# Side-chain replacements in a minibinder against a HicA family toxin

Target, a HicA family addiction module toxin from the Terrabacteria group: MPRKYPPLTPDEVVRILRARGFDYDHSRGSHEYYKGTIKGIPRTVTVDVHYGEFDAKMIRFLLDQSGLTREEFYGSTKRTAKKINLRAERYPIPLDEKQG

Starting minibinder, 94 residues: GLEAERRRVIAEARALAAEAARTEKRSELSYGDKTMLDGYHNQFLLFADYLKNKVTEPAAQRALMPAIRRQFRVFGELLADIEEKKRRREASGQ

Folding the sequences together gives this model.
């Protein structure tokens, strides 16, 4: 059975964010800040590149910051979608604009 | 009305950004909690700026505020978790 929040590396998270239209804004120490707009709402996402991998708690934080659902987040690239047994014709998968 | 609610949300976002920054300075916090507090500090400043200066249409303002308020609730949960971990640590050290 796949874990609900399989671990992700900082590089995988950055690829997710870039696939969703986030751009690197600046860094301070090990924190990299990415800015974008998801479902009409401005977002800033803090990616701490000190981590080897992010655990479930940190991934939930990244979901909250990005405004993406679990499926939208992992479904932003083929590699990360496979971790949750998600298969799609295209990546990133479409955003669900009705999710609030 | 909408204008009064908008002003309250802007004020709350700024207050919570300041609380996140103050809380981050506490010496007992885990590295992960400090990272999350830094993230909420930045996000709430962005929300305040956006709602005050960038979104002028009432329909767009109305659409934004539920999502912003949800983030306030999630931040409150983080603060409660931080306090619960502190209470458990103190109890086990006694």
């Amino acid at each position: 059975m796949p874990r609900k929040y399989p671990p992700l590396t900082p590089d995988e998270v950055v690829r997710i964010l870039r696939a969703r239209g986030f751009d690197y804004d600046h860094s301070r120490g090990s924190h990299e800040y990415y800015k974008g707009t998801i479902k009409g709402i401005p977002r800033t996402v803090t990616v701490d590149v000190h981590y080897g991998e992010f655990d479930a708690k940190m991934i939930r934080f990244l979901l909250d910051q990005s405004g993406l659902t679990r499926e939208e987040f992992y479904g932003s690239t083929k590699r990360t979608a496979k971790k949750i047994n998600l298969r799609a014709e295209r990546y990133p998968i479409p955003l669900d604009e009705k999710q609030g | 009305g909408l204008e009064a609610e908008r002003r309250r949300v802007i004020a709350e976002a700024r207050a919570l950004a300041a609380e996140a920054a103050r809380t981050e300075k506490r010496s007992e916090l885990s590295y992960g909690d400090k990272t999350m507090l830094d993230g909420y500090h930045n996000q709430f400043l962005l929300f305040a700026d956006y709602l005050k200066n960038k979104v002028t249409e009432p329909a767009a303002q109305r659409a934004l505020m539920p999502a912003i308020r949800r983030q306030f609730r999630v931040f409150g949960e983080l603060l409660a978790d931080i306090e619960e971990k502190k209470r458990r640590r103190e109890a086990s050290g006694q």

The site on the toxin has a sheet side and a helical side. The strands present His31, Tyr33, Lys35, the stretch from Ile41 to Thr44, and Asp48, while the helical side offers Lys57, Met58, Phe61, Asp64 and Gln65. The binder lays helix 2 across both, with helix 3 alongside.

All structures and changes in binding described here are computed, and none has been checked by measurement. Each round is compared with the parent sequence, the best design up to that point.

## Round 1: F47Y

Think of F47Y as a predicted upgrade to binding. On binder helix 2, Phe47 rests against target Ile41, whereas tyrosine lies against Pro42 and hydrogen-bonds to its backbone. That bond plausibly helps here, though neighbouring contacts also rearrange. The replacement is carried forward.

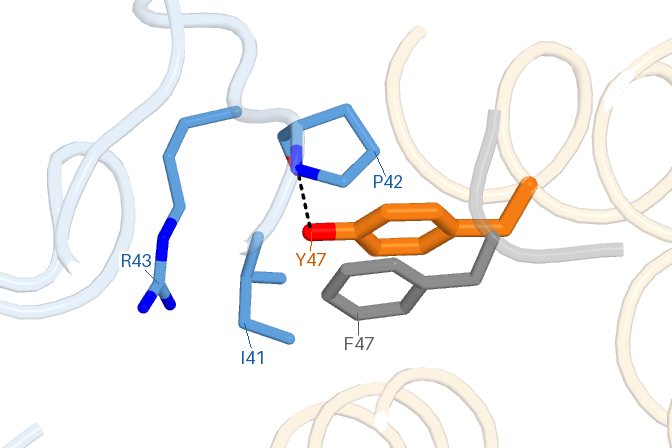
F47Y beside target Ile41, Pro42 and Arg43, with the old side chain gray, the new one orange and target residues blue. Only one of the repeated predictions is pictured each time, with dashes for its possible hydrogen bonds; only those that persist from model to model count as bonds in the text.

## Round 2: R70K

R70K leaves the design an equally good binder in the prediction. On helix 3, Arg70 forms a salt bridge with target Asp64, while lysine reaches the backbone of the target's terminal Gly100. The bridge seems dispensable, and the parent sequence stands.

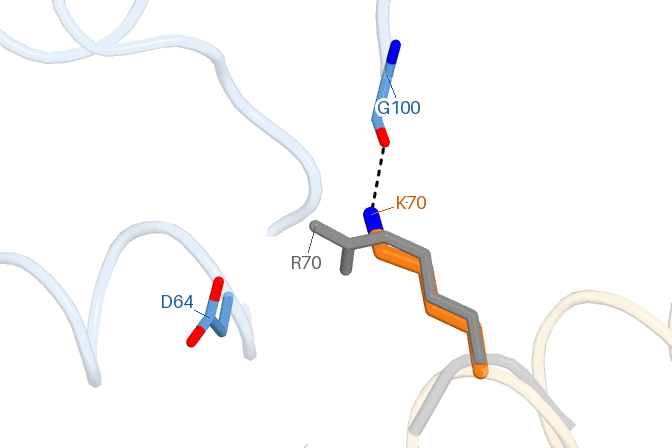
R70K with target Asp64 and Gly100.

## Round 3: L46F

The L46F variant's predicted affinity increases. Leu46, on helix 2, touches target Lys35 and Thr44, and phenylalanine keeps both while adding Pro42 and Arg43. The broad ring probably covers the nonpolar parts of these strand residues more fully. Phe46 joins the parent sequence.

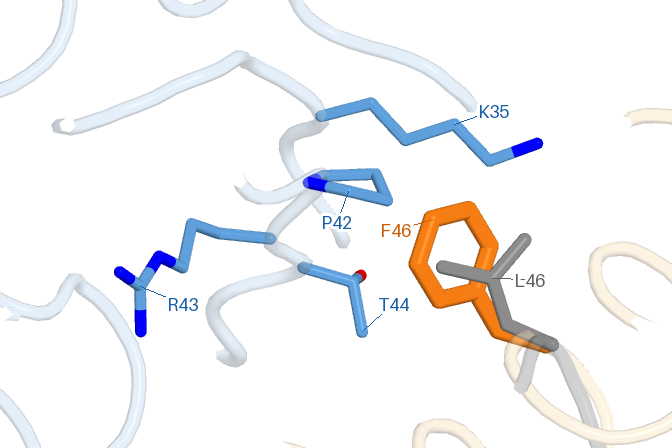
L46F with target Lys35, Pro42, Arg43 and Thr44.

## Round 4: Y40W + N42F + F46Q

The Y40W + N42F + F46Q form is expected to grip the target less tightly. Binder Trp40 extends from target Phe61 to Asp64 and Gln65, but binder Phe42 cannot make asparagine's hydrogen bond to target Thr44. Binder Gln46 bonds to that threonine while giving up the ring's packing. Lost coverage of the sheet is a likely cost, though no replacement is isolated, and none is kept.

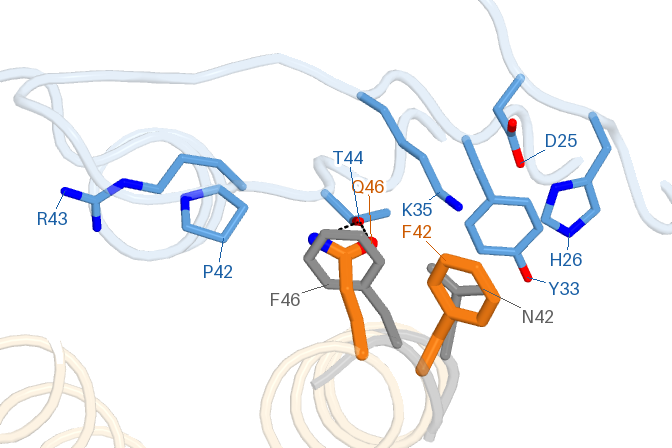
F46Q and N42F near target Tyr33, Lys35, Pro42 and Thr44.

## Round 5: M36L + D38L + Y47F

As a result of M36L + D38L + Y47F, much predicted affinity is lost. Binder Leu36 touches target Lys57, Met58 and Phe61, as methionine does. Binder Leu38 drops the hydrogen bonds to target His31 and Tyr33, and Phe47 drops the one to target Pro42. Either those losses or a poor fit of the branched leucines could be responsible. The set is discarded.

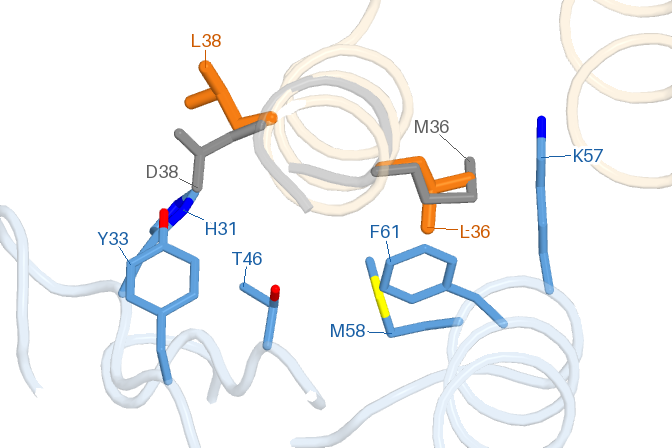
M36L and D38L with target His31, Tyr33, Lys57, Met58 and Phe61.

## Round 6: D38A

Think of D38A as neutral for modelled binding. Alanine only grazes target His31 and Tyr33, so the aspartate's hydrogen bonds to them appear to add little, perhaps because they merely replace bonds to water. Their loss alone is unlikely to explain round 5. The parent sequence keeps Asp38.

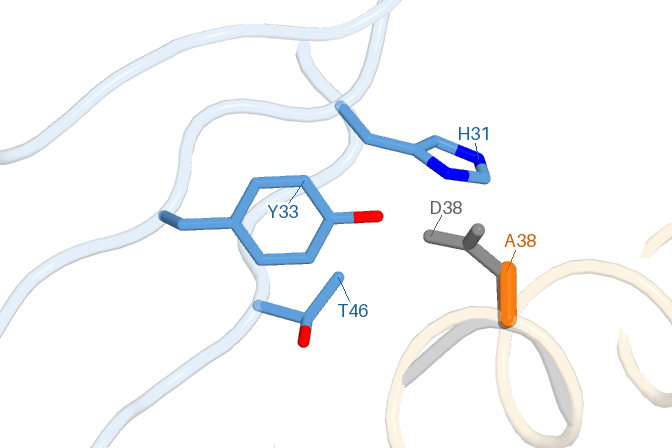
D38A with target His31, Tyr33 and Thr46.

## Round 7: Y31V + G32I + T35K

Y31V + G32I + T35K leaves a far weaker predicted binder. In the parent sequence, Tyr31 and Thr35 both hydrogen-bond to target Asp48, and binder Gly32 sits just within reach of target Tyr51 and Met58. The variant cannot be placed reliably, so its contacts are unknown. Lost bonds and added bulk early in helix 2 are reasonable suspects. Nothing is carried forward.

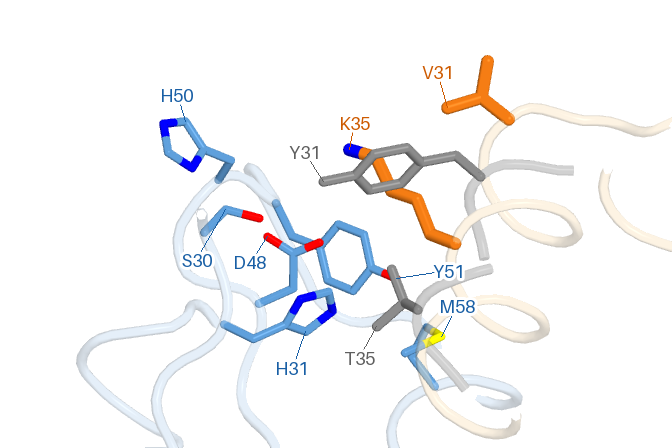
T35K and Y31V with target His31, Asp48, Tyr51 and Met58.

## Round 8: G39L + Q43H + F46R

The computed affinity of G39L + Q43H + F46R falls sharply. Binder Gly39 bonds through its backbone to target Gln65, whereas leucine puts a side chain against target Thr46, Met58 and Phe61. Binder position 43 moves from target Thr44 to Phe61 and Gln65, and position 46 retains only Thr44. The whole binder shifts, losing contacts with target Asp48 and Lys57. Crowding at 39 could contribute, as could the missing ring at 46. The parent sequence stands.

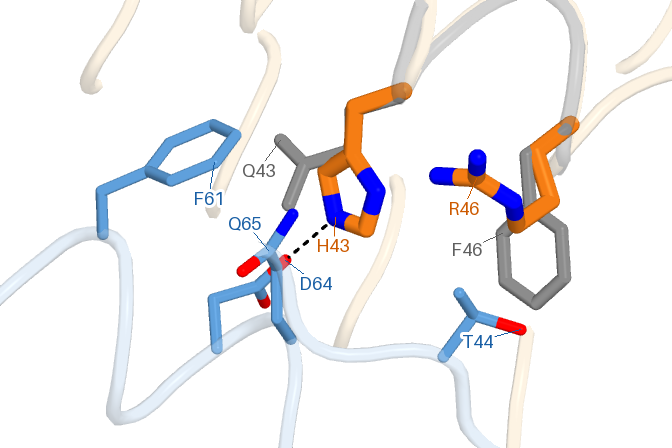
F46R and Q43H near target Thr44, Phe61, Asp64 and Gln65, with the old binder laid onto the new pose.

## Round 9: A67I

With A67I, predicted affinity is neither gained nor lost. Ala67 on helix 3 already touches target Ile41, and the larger isoleucine finds no further partner. Alanine stays.

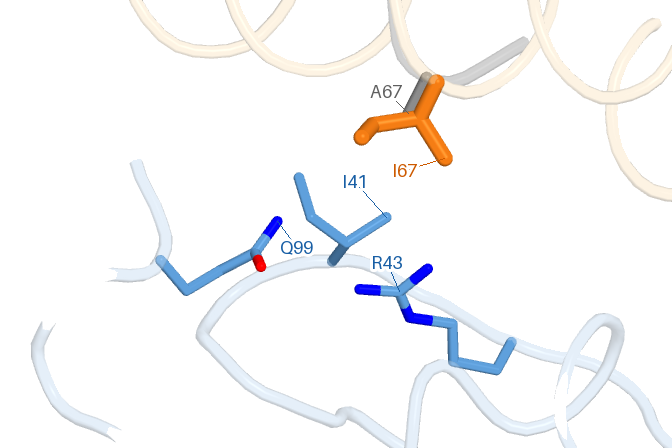
A67I with target Ile41, Arg43 and Gln99.

## Round 10: A67Q

Think of A67Q as a neutral replacement in the prediction. Glutamine also leans on target Ile41, suggesting that this contact is fairly indifferent to polarity and moderate changes in size. Alanine again stays.

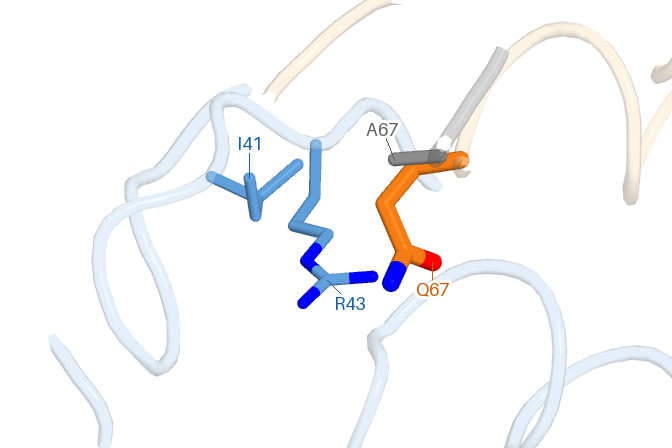
A67Q with target Ile41 and Arg43.

## Round 11: N42M

N42M leaves the design a weaker predicted binder. Methionine preserves the contact with target Tyr33 but loses the hydrogen bond to Thr44, and the bond from binder Gly39 to target Gln65 also disappears. The likely problem is giving up a polar contact with nothing in return. Asn42 is retained.

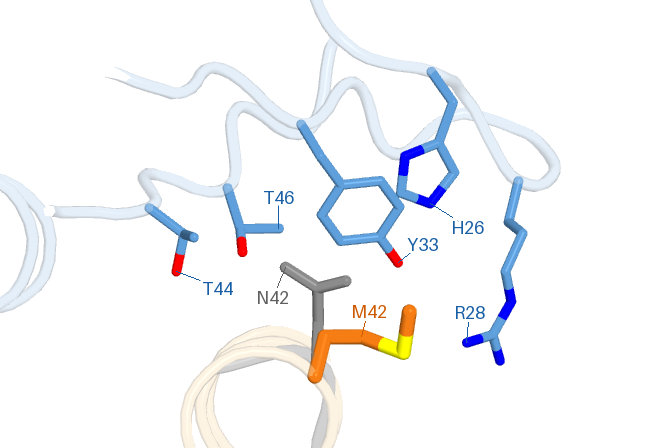
N42M with target His26, Arg28, Tyr33 and Thr44.

## Round 12: F46E

The F46E variant's modelled affinity decreases greatly. Glutamate gains a salt bridge to target Lys35 but abandons the packing across the strands, and binder Asn42 and Gln43 lose their hold on target Thr44. This single replacement argues that an ion pair is a poor substitute for nonpolar coverage here. Phe46 stays.

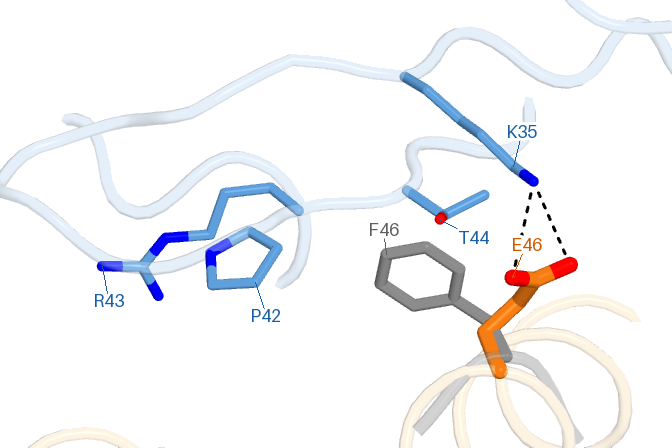
F46E with target Lys35, Pro42, Arg43 and Thr44.

## Round 13: Q43E + Y47F + Y50Q

The Q43E + Y47F + Y50Q form is predicted to grip more tightly. Binder Glu43 still touches target Thr44 and adds packing and a hydrogen bond with Gln65. Binder Phe47 gives up the bond to target Pro42, while Gln50 rests on that proline as tyrosine did. The bridge from binder Arg70 to target Asp64 also returns.

Glu43 may help by linking the two sides of the site, but the gain can only be assigned to the set. All three enter the parent sequence, undoing the replacement from round 1.

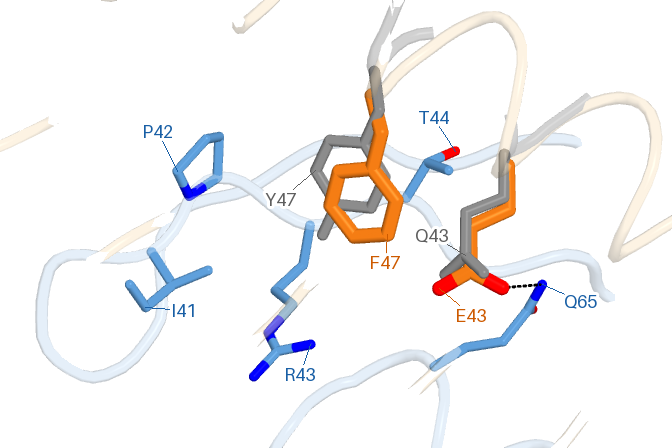
Q43E and Y47F with target Pro42, Arg43, Thr44 and Gln65.

## Round 14: V74N

V74N brings no gain or loss of computed affinity. On helix 3, valine's packing against target Asp64 becomes a hydrogen bond, while binder Arg70 loses its bridge to the same residue. The exchange looks even, and Val74 is kept.

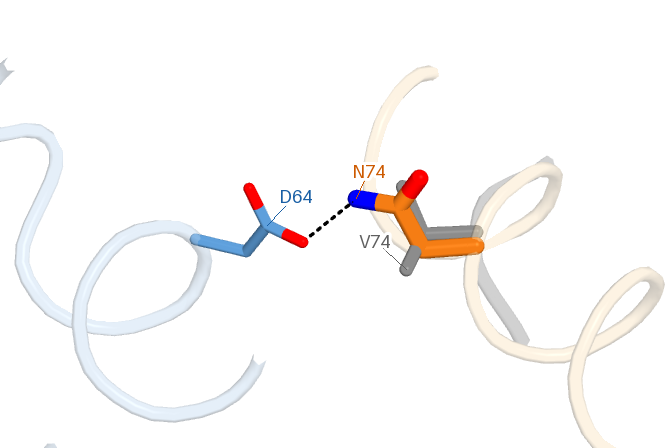
V74N with target Asp64.

## Round 15: D33S

Think of D33S as neutral for predicted binding. Binder Asp33 pairs with target Lys57, whereas serine makes no lasting contact. The bridge may be redundant, since binder Asp81 also pairs with that lysine. The parent sequence is unchanged.

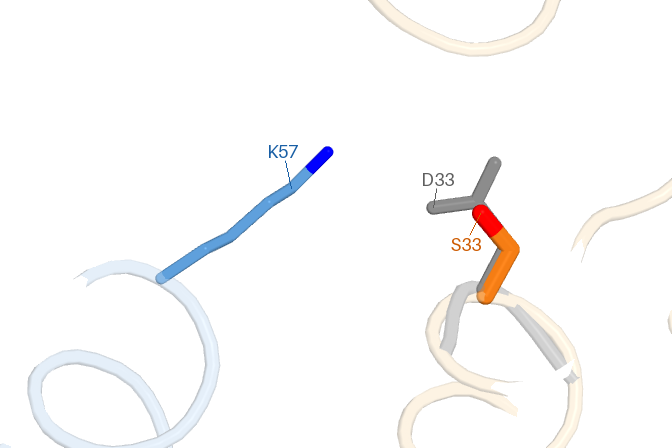
D33S with target Lys57.

## Round 16: N42Y + R70K + G76Q

N42Y + R70K + G76Q leaves an equally good binder, as modelled. Binder Tyr42 trades the hydrogen bond to target Thr44 for one to Asp25, and lies against His26, Tyr33 and Thr44. These contacts may supply the compensation that methionine lacks. Binder Lys70 maintains the bridge to target Asp64, and position 76 stays out of steady contact. The set is not adopted.

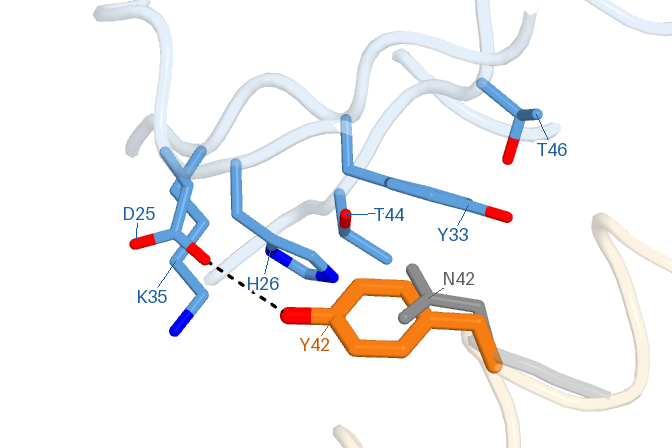
N42Y with target Asp25, His26, Tyr33 and Thr44.

## Round 17: T35R + N42Q + A67W

The predicted affinity of T35R + N42Q + A67W drops steeply. Binder Arg35 forms a salt bridge with target Asp48 but loses threonine's contact with Met58, and binder Tyr31 no longer rests on that aspartate. Binder Gln42 misses the bond to target Thr44, while Trp67 reaches target Arg43 as well as Ile41. As in round 7, a long cation at 35 is suspect, but neither round isolates it. The parent sequence stands.

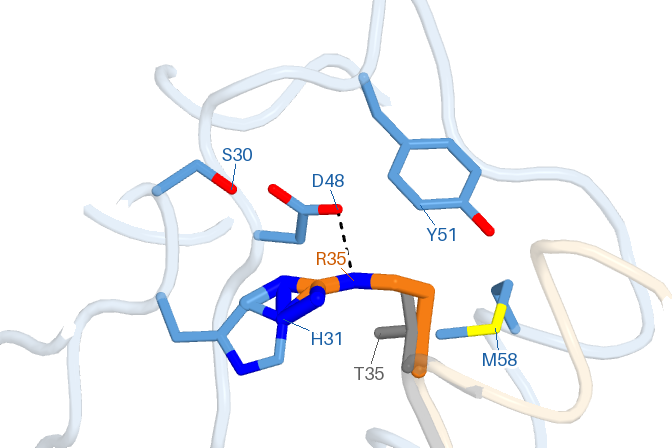
T35R with target His31, Asp48, Tyr51 and Met58.

## Round 18: N42W

The N42W form is expected to grip just as tightly. Tryptophan loses the bond to target Thr44, but hydrogen-bonds to Tyr33 and lies against both it and Arg28. Like tyrosine, a ring with a polar group seems to repay the loss. Asn42 remains.

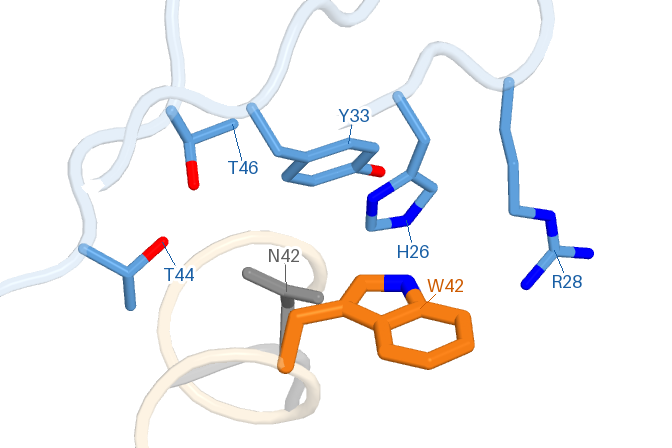
N42W with target Arg28, Tyr33 and Thr44.

## The resulting design

The best design is the one from round 13, which differs from the start by Q43E + L46F + Y50Q. It is predicted to bind far better than the start, with a confidently modelled interface.

Final sequence: GLEAERRRVIAEARALAAEAARTEKRSELSYGDKTMLDGYHNEFLFFADQLKNKVTEPAAQRALMPAIRRQFRVFGELLADIEEKKRRREASGQ

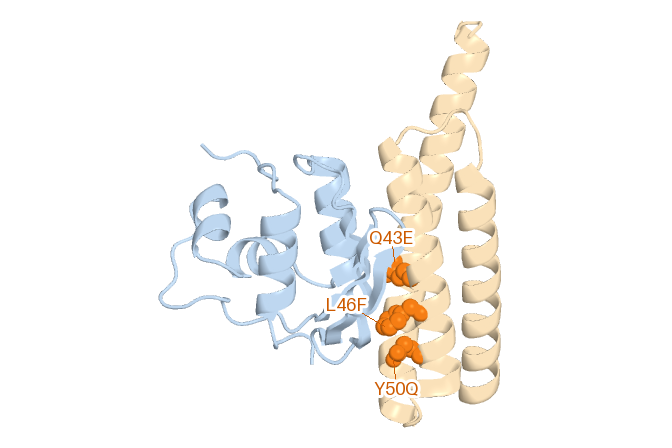
The whole final complex, with the target pale blue, the binder pale orange and side chains that differ from the start as orange spheres.

## What this target wants from a binder

The predictions favor an interface carried by helix 2. The clearest preference is phenylalanine at binder position 46, covering target Lys35 and Pro42 to Thr44. Leucine does less well there and glutamate far worse. Position 42 favors a side chain that both packs against target Tyr33 and makes a hydrogen bond, as asparagine, tyrosine and tryptophan do. Binder Glu43 and Gln50 are favored as a set with Phe47, although tyrosine is preferred at 47 in the starting background.

Evidence from combined replacements supports keeping binder Tyr31 and Thr35 on target Asp48, binder Met36 against the target's helical side, and glycine at 32 and 39. Binder positions 33, 38, 67, 70 and 74 tolerate the single replacements tried, without predicted gain.

The predictions argue against polar or charged residues at 46 and methionine at 42, and more tentatively against long cations at 35 and bulk at the two glycines. Here they give no support to trading close packing for a new salt bridge.